The binder covers a mostly helical surface of an NADPH-dependent FMN reductase-like domain-containing protein from Erysipelotrichales. Two helical stretches and an adjoining loop present a patch rich in tyrosine and phenylalanine, with a few charged side chains alongside.

Target sequence: MKILIIIGSPKKHSFNYLFSQYAYQYLKKYCEVSYLDYHDLPYISSDNQYDFIETVERIKKEIEQADGLWIFASEYNLSYCAQLKNLLDWLSVPIQDHDFDQGTFIKGKKVTITSVAGTTGGRFVLTKLYELLNFIGMDLMKDDSTGVALLKEDFKEDIPHFTVEDFNHLYRQCDSFICYIKGSL

The binder is a 122-residue nanobody, starting from this sequence: ELQLVESGGGLVQAGGSLTVSCAASGFTISDYSMGWSRQAPGKERELVAGIDSFGLTAYADTVKGRFTISRDNAKNTLYLQMNSLKPEDTAMYYCARSDEEELFLGVAYDYWGQGTQVTVSG

Structure prediction before any mutation:
Amino acid sequence: MKILIIIGSPKKHSFNYLFSQYAYQYLKKYCEVSYLDYHDLPYISSDNQYDFIETVERIKKEIEQADGLWIFASEYNLSYCAQLKNLLDWLSVPIQDHDFDQGTFIKGKKVTITSVAGTTGGRFVLTKLYELLNFIGMDLMKDDSTGVALLKEDFKEDIPHFTVEDFNHLYRQCDSFICYIKGSL
Amino acid sequence: ELQLVESGGGLVQAGGSLTVSCAASGFTISDYSMGWSRQAPGKERELVAGIDSFGLTAYADTVKGRFTISRDNAKNTLYLQMNSLKPEDTAMYYCARSDEEELFLGVAYDYWGQGTQVTVSG
Repeated sequence: MKILIIIGSPKKHSFNYLFSQYAYQYLKKYCEVSYLDYHDLPYISSDNQYDFIETVERIKKEIEQADGLWIFASEYNLSYCAQLKNLLDWLSVPIQDHDFDQGTFIKGKKVTITSVAGTTGGRFVLTKLYELLNFIGMDLMKDDSTGVALLKEDFKEDIPHFTVEDFNHLYRQCDSFICYIKGSL
Repeated sequence: ELQLVESGGGLVQAGGSLTVSCAASGFTISDYSMGWSRQAPGKERELVAGIDSFGLTAYADTVKGRFTISRDNAKNTLYLQMNSLKPEDTAMYYCARSDEEELFLGVAYDYWGQGTQVTVSG
């Protein structure tokens, strides 16, 4: 079993990355876990979406080899960041040109989502991701999605003050996602 | 031999402050996730504060902003500074350690000390 963590934040050492490290340490006891590097992914357009691009092919291969994806997303303007949207757009290109009936590369891939955000607790980005991931045909585990609400001081100090309850929820999500992946096999 | 020995409990008036400490032996506290749990009469034990091997801390909502977990690696000692104490903070306080040298916060730990009683009157 392989779980691939995707950080939906442009900041290199974001709070979502830090929080994901706790999931990583928990999960590695039970399965292979790795992070997707997609910083070099070009912007998608109708001009290039079917071109051979080494970065795109590498990313598709890494995702294909994963049994589940775990997205940790920052909340930008009540939504996901541009970089994460671009990744998901690349993954949702139809397998055959303009043949949406054949499905997409990402169809049926299992996914769970988490957000570390300000006072909203990621409520809006999680809702937006739920809509998008379902629309592009992913198999989203909605239950036990963790949303963390941080204070303005945490961002000002660049030091997150997570609660015990935040971590307990995250580890419950780890257990649930492992079961979700195994339950479809 | 792994040992966790708590001390510093006592009787404090509401609004007062108290520090409890935990002397650890048989292992290096900075290598593990450490925590403080409490158990009030007739209630289940609850984790109130944790600190991992990187020094990141987490607090239960009921104590956040009032309690501070810290450690002194030279003395191999864990501390809990408790401020603005309330009668509902009355409990036996236990020092706790994780089973493994891993990044781990927020769940019940595997090893506990004997506890130190904190009683808040008022």

All structures here are computed, as is every verdict on whether a mutation helps or hurts binding; nothing is measured. Numbering runs sequentially along each chain and follows no antibody scheme.

In the starting model, the binder's CDR2 lies against target Y22 and the stretch from F162 to F167, with a backbone hydrogen bond between binder Y59 and target V164. CDR3 lays hydrophobic side chains over target Y22, Y26, F167 and Y171.

## Candidate 1: V107D

V107D puts an aspartate in place of a CDR3 valine that rests against target Y171. Should this mutation be made, recognition of the target is predicted to improve.

D107 has no persistent target contact, so no new bond explains the gain. The loop does sit differently afterwards: binder F104 now lies against target Y22 and F167, and binder L103 against Y171. Possibly a residue that prefers solvent at 107 favors this arrangement. V107D is carried forward.

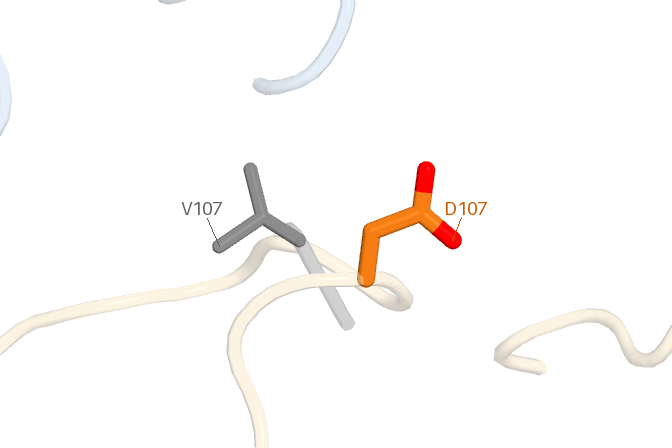
V107D with the old binder laid onto the new pose, the old side chain gray and the new one orange; target residues are blue in close-ups, but none is near enough to draw here. These views use one predicted model apiece and draw its polar contacts as dashes; the text goes by what most predictions agree on, which may be fewer bonds.

## Candidate 2: A58M

A58M lengthens a CDR2 alanine whose methyl group touches target F167. With A58M, the modelled complex seems far more loosely bound than the best design so far.

The binder can no longer be placed reliably, so there are no new contacts to read. Position 58 is next to the backbone pairing made by binder Y59, and a long side chain probably holds the two chains apart. Alanine stays.

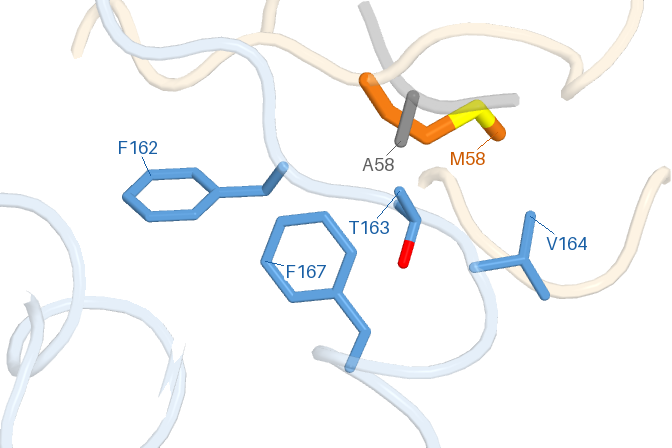
A58M beside target F162, T163, V164 and F167.

## Candidate 3: F104R

The change is F104R, which replaces the CDR3 ring lying against target Y22 and F167. The predicted effect is a much looser hold on the target.

No dependable binding geometry emerges. The likely cost is exchanging a flat, nonpolar ring for a flexible, charged group that is expensive to take out of water. F104 is kept.

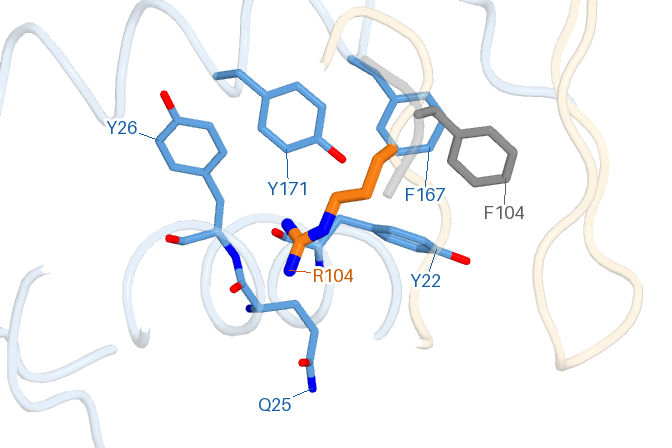
F104R laid onto the earlier design's pose, with target Y22, Q25, Y26, F167 and Y171.

## Candidate 4: F54S/E102H/L103V

Binder F54 in CDR2 has no steady partner, while in CDR3, E102 leans on target Y22 and Q25, and L103 on Y171. Should F54S/E102H/L103V be made, recognition is expected to improve greatly.

S54 just grazes target Y22, H102 sits against Y22, and V103 keeps the contact with Y171. Histidine may suit an aromatic neighbor better than glutamate does, and serine removes a large hydrophobic group that had little to do. The mutations arrive together, so none can be credited alone. All three are carried forward.

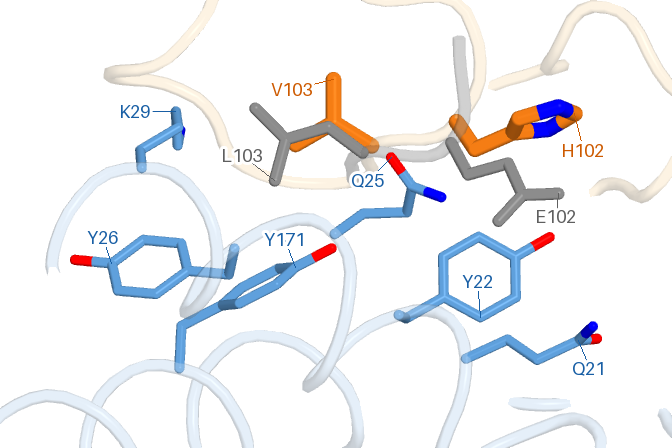
E102H and L103V among target Q21, Y22, Q25, Y26, K29 and Y171.

## Candidate 5: F104Y

F104Y adds a hydroxyl to the binder ring that contacts target Y22 and F167, at a residue that now also makes a backbone hydrogen bond to Y171. With F104Y, the predicted complex seems much more loosely bound.

The model gives no trustworthy pose. Although the substitution looks conservative, the ring tip may have neither room nor a hydrogen-bond partner for a hydroxyl. Phenylalanine stays.

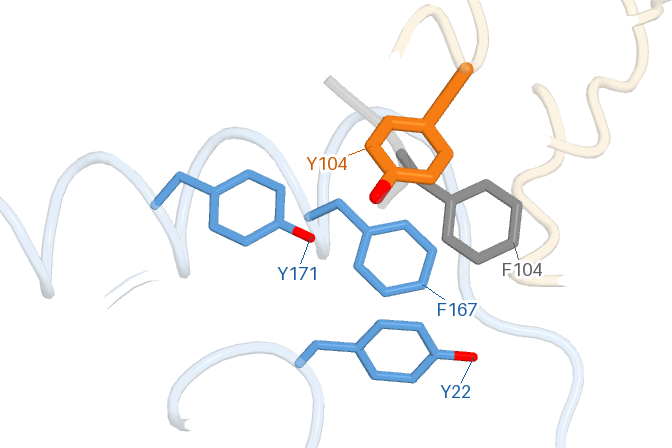
F104Y with target Y22, F167 and Y171.

## Candidate 6: F104S

Here the change is F104S, a small polar residue in place of the ring that meets target Y22 and F167. The binder's computed hold becomes far looser.

Its placement is now uncertain. Serine could in principle keep the backbone hydrogen bond to target Y171, which suggests that the ring's own packing matters. The mutation is dropped.

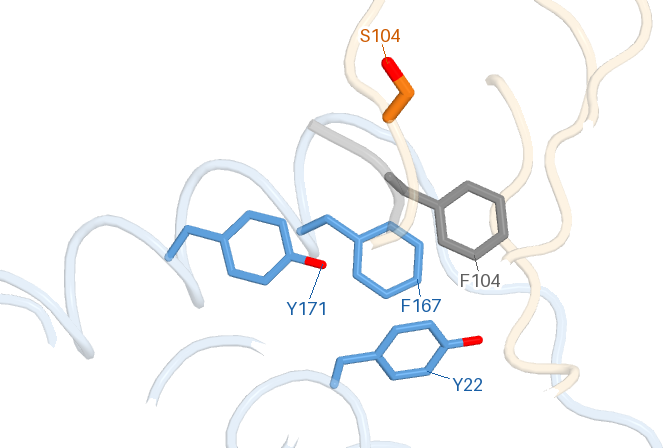
F104S with target Y22, F167 and Y171.

## Candidate 7: D52Y

D52Y replaces the CDR2 aspartate that hydrogen-bonds to target Y22. Should it be made, predicted recognition deteriorates sharply.

No convincing bound arrangement is found. A carboxylate is a compact, strong acceptor for a tyrosine hydroxyl, and a bulky neutral ring probably cannot reproduce that interaction. D52 remains.

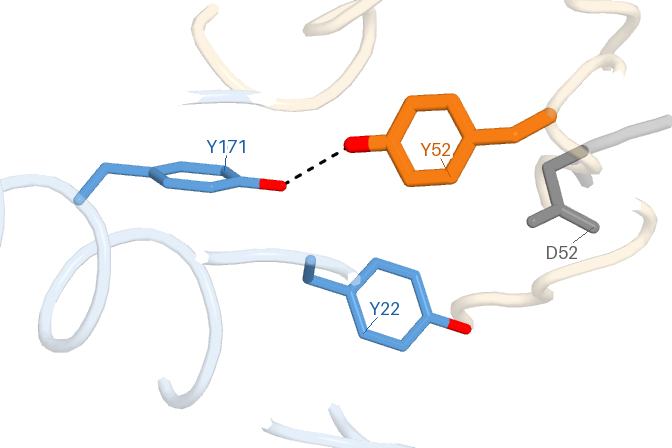
D52Y next to target Y22 and Y171.

## Candidate 8: D52N

D52N turns the same partner of target Y22 into a neutral amide of nearly equal size. With D52N, the complex seems far more loosely bound in the prediction.

Again the pose is unresolved. Bulk cannot account for this result, so the simplest reading of both D52 variants is that the site needs the charged acceptor. Aspartate is retained.

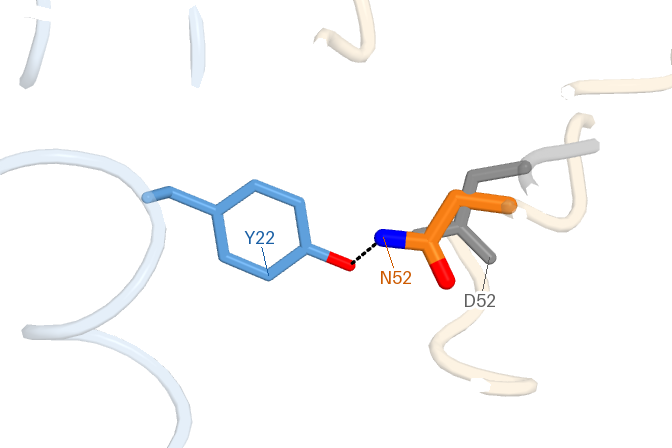
D52N next to target Y22.

## Candidate 9: L56I/T57Y/F104L

Binder L56 nestles against target Y22 and F162, T57 only brushes F162, and F104 contacts Y22, F167 and, through its backbone, Y171. Changing them to L56I/T57Y/F104L leaves the predicted hold much looser.

The new contacts cannot be assigned with confidence. Losing the F104 ring is a reasonable suspect given the single mutations there, but either CDR2 change could contribute. None is kept.

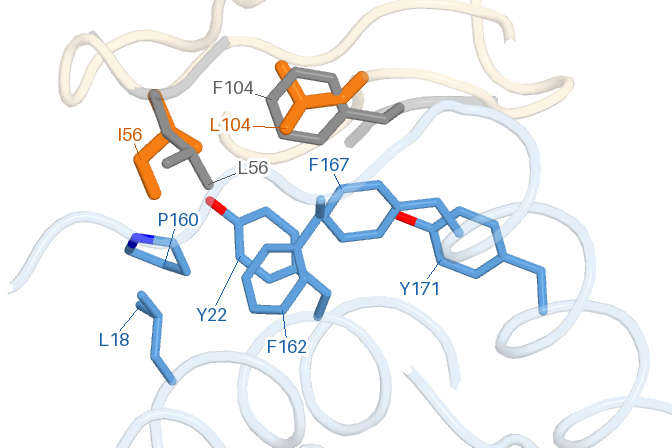
L56I and F104L laid onto the earlier design's pose, with target L18, Y22, P160, F162, F167 and Y171.

## Candidate 10: L105V

L105V shortens a CDR3 leucine that presses on target Y171. Should it be made, recognition is expected to deteriorate greatly.

V105 still touches Y171, but binder V103 loses its contact with that ring, while binder E100 gains a salt bridge to target K28. Valine branches right beside the backbone and may shift the loop, at a cost the new salt bridge apparently does not repay. Leucine stays.

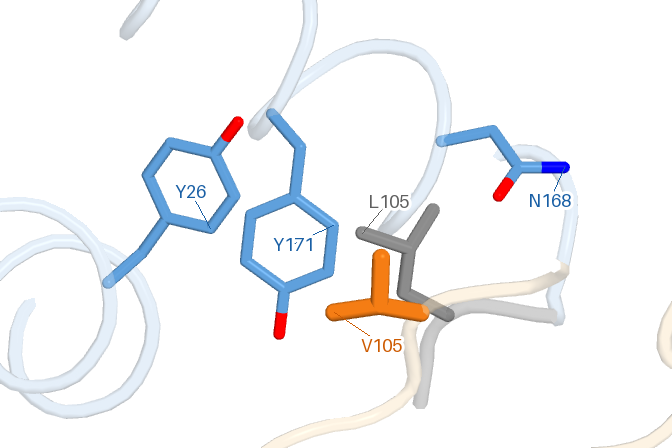
L105V with target Y26, N168 and Y171.

## Candidate 11: A58Y

A58Y puts an aromatic ring where the binder's alanine meets target F167. With A58Y, the computed complex seems much more loosely bound.

The binder finds no well-defined position. As with methionine, lack of space is the likely problem: an aromatic neighbor is no help if the new ring cannot fit beside it. A58 is kept.

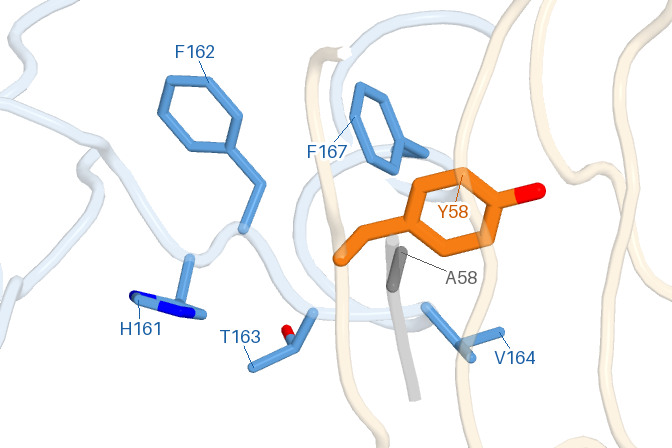
A58Y beside target H161, F162, T163, V164 and F167.

## Candidate 12: D52T/A58N/E100Y

The change is D52T/A58N/E100Y. Beforehand, binder D52 hydrogen-bonds to target Y22, A58 touches F167, and E100 in CDR3 lies along target K29 and forms a salt bridge with it. The expected effect is a far looser hold.

There is no reliable pose to inspect. The set removes two carboxylates with target partners and enlarges position 58, so the loss has several plausible sources that cannot be separated. All three mutations are discarded.

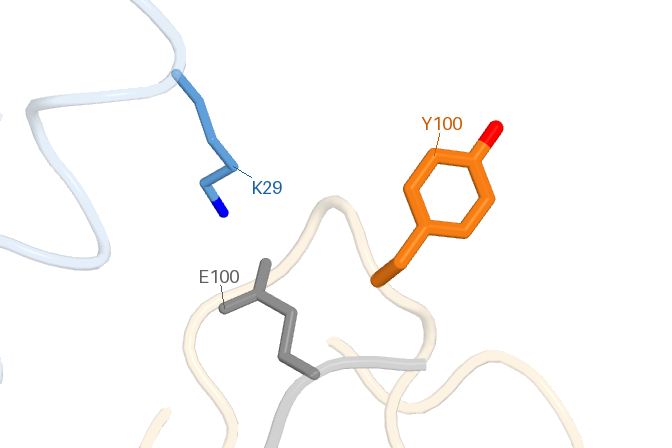
E100Y laid onto the earlier design's pose, with target K29.

## Candidate 13: S54A/L56I/F104Y

Binder S54 skims target Y22, L56 contacts Y22 and F162, and F104 occupies its site by Y22, F167 and Y171. Should S54A/L56I/F104Y be made, modelled recognition falls off steeply.

The docking is again uncertain. F104Y is damaging by itself and could explain the result. The other two mutations do not rescue it, but their individual effects remain unknown. The best design so far is unchanged.

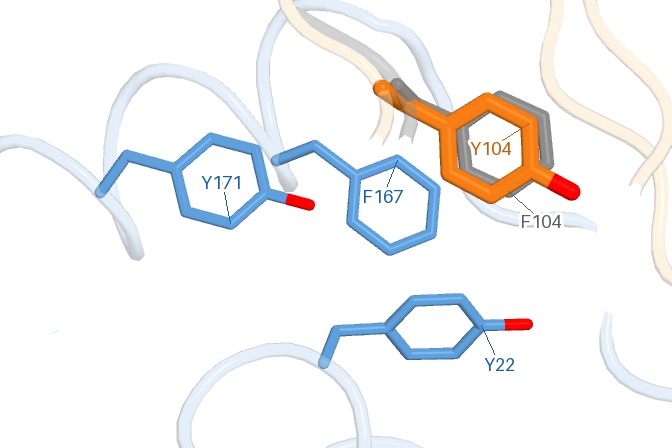
The F104Y mutation of this candidate, with target Y22, F167 and Y171.

## Candidate 14: F104M

F104M offers target Y22 and F167 a flexible, nonpolar chain in place of the binder's phenyl ring. With F104M, the complex is predicted to be far more loosely bound.

No clear binding mode results. Hydrophobicity alone appears insufficient; together with arginine, tyrosine and serine, this points to a site fitted to a flat, unsubstituted ring. F104 stays.

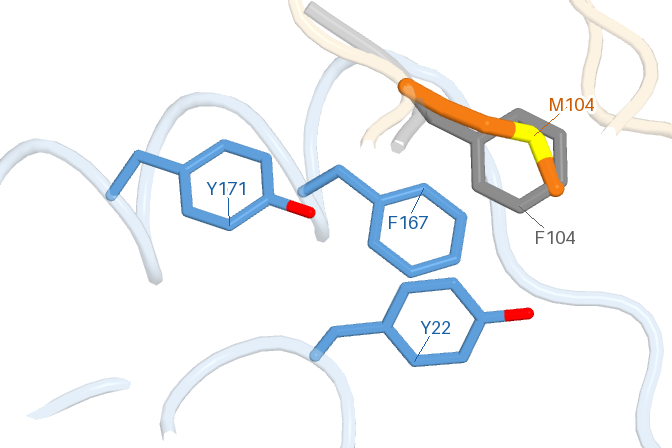
F104M with target Y22, F167 and Y171.

## Candidate 15: G106L

The change is G106L, at a CDR3 glycine with no lasting target contact. The predicted effect is a tighter hold on the target.

L106 has no lasting contact either, so direct packing on the target does not explain the gain. Replacing glycine restricts the backbone, which might steady the loop carrying binder F104 and L105. G106L is carried forward.

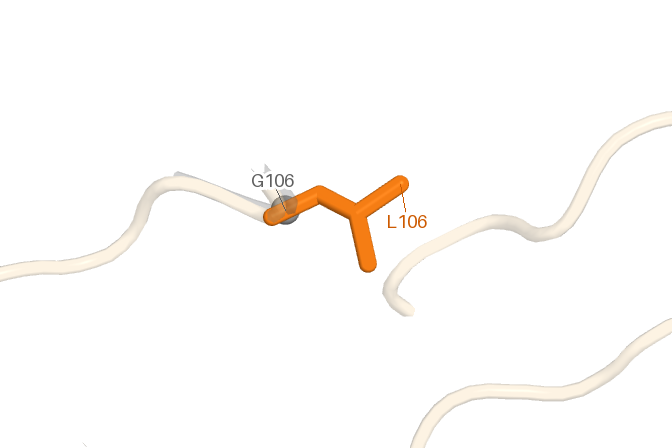
G106L, with no target residue close enough to be drawn.

## Candidate 16: L105I

L105I swaps the binder leucine resting on target Y171 for its isomer. Should it be made, recognition is predicted to deteriorate.

I105 still reaches Y171, so the contact itself does not explain the loss. Isoleucine and valine both branch at the beta carbon, and that shape may suit this loop less well than leucine's. L105 is retained.

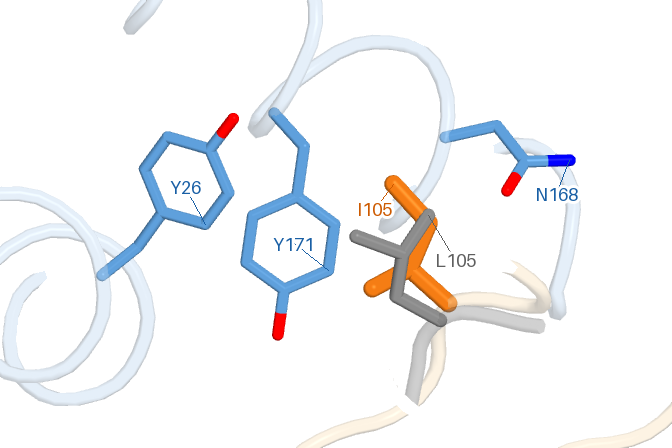
L105I with target Y26, N168 and Y171.

## The best design and what the target wants

Candidate 15 ranks highest, differing from the start by F54S/E102H/L103V/G106L/V107D. Its predicted binding is far better than that of the starting design, and its interface is modelled with confidence.

Final sequence: ELQLVESGGGLVQAGGSLTVSCAASGFTISDYSMGWSRQAPGKERELVAGIDSSGLTAYADTVKGRFTISRDNAKNTLYLQMNSLKPEDTAMYYCARSDEEHVFLLDAYDYWGQGTQVTVSG

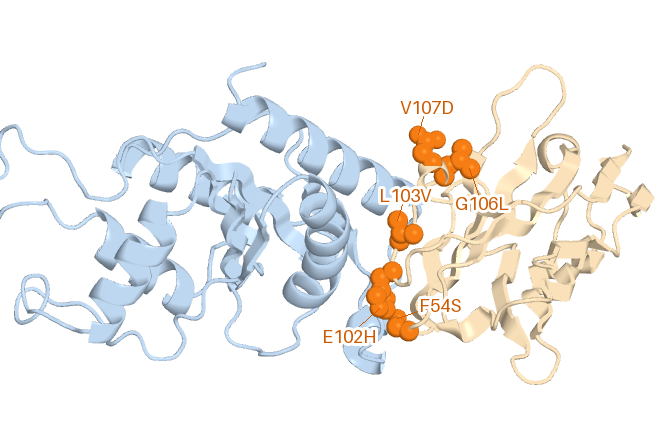
The whole final complex, with the target pale blue, the binder pale orange and the side chains that differ from the start as orange spheres.

The predictions favor a binder built around target Y22, F167 and Y171. On the binder, that means phenylalanine at 104 against Y22 and F167, aspartate at 52 to hydrogen-bond with Y22, a small alanine at 58 against F167, and leucine at 105 on Y171.

The best model has supporting contacts too, though no single mutation tests them. Binder L56 sits against target Y22, P160 and F162, binder H102 touches Y22, binder Y59 pairs its backbone with V164, and binder E100 forms a salt bridge with K29.

The predicted gains come from around this core: aspartate at 107, leucine at 106, and the combination of S54, H102 and V103. Within the core, the predictions favor avoiding bulk at 58, loss of the carboxylate at 52, beta branching at 105, and even conservative-looking substitutes for the phenyl ring at 104.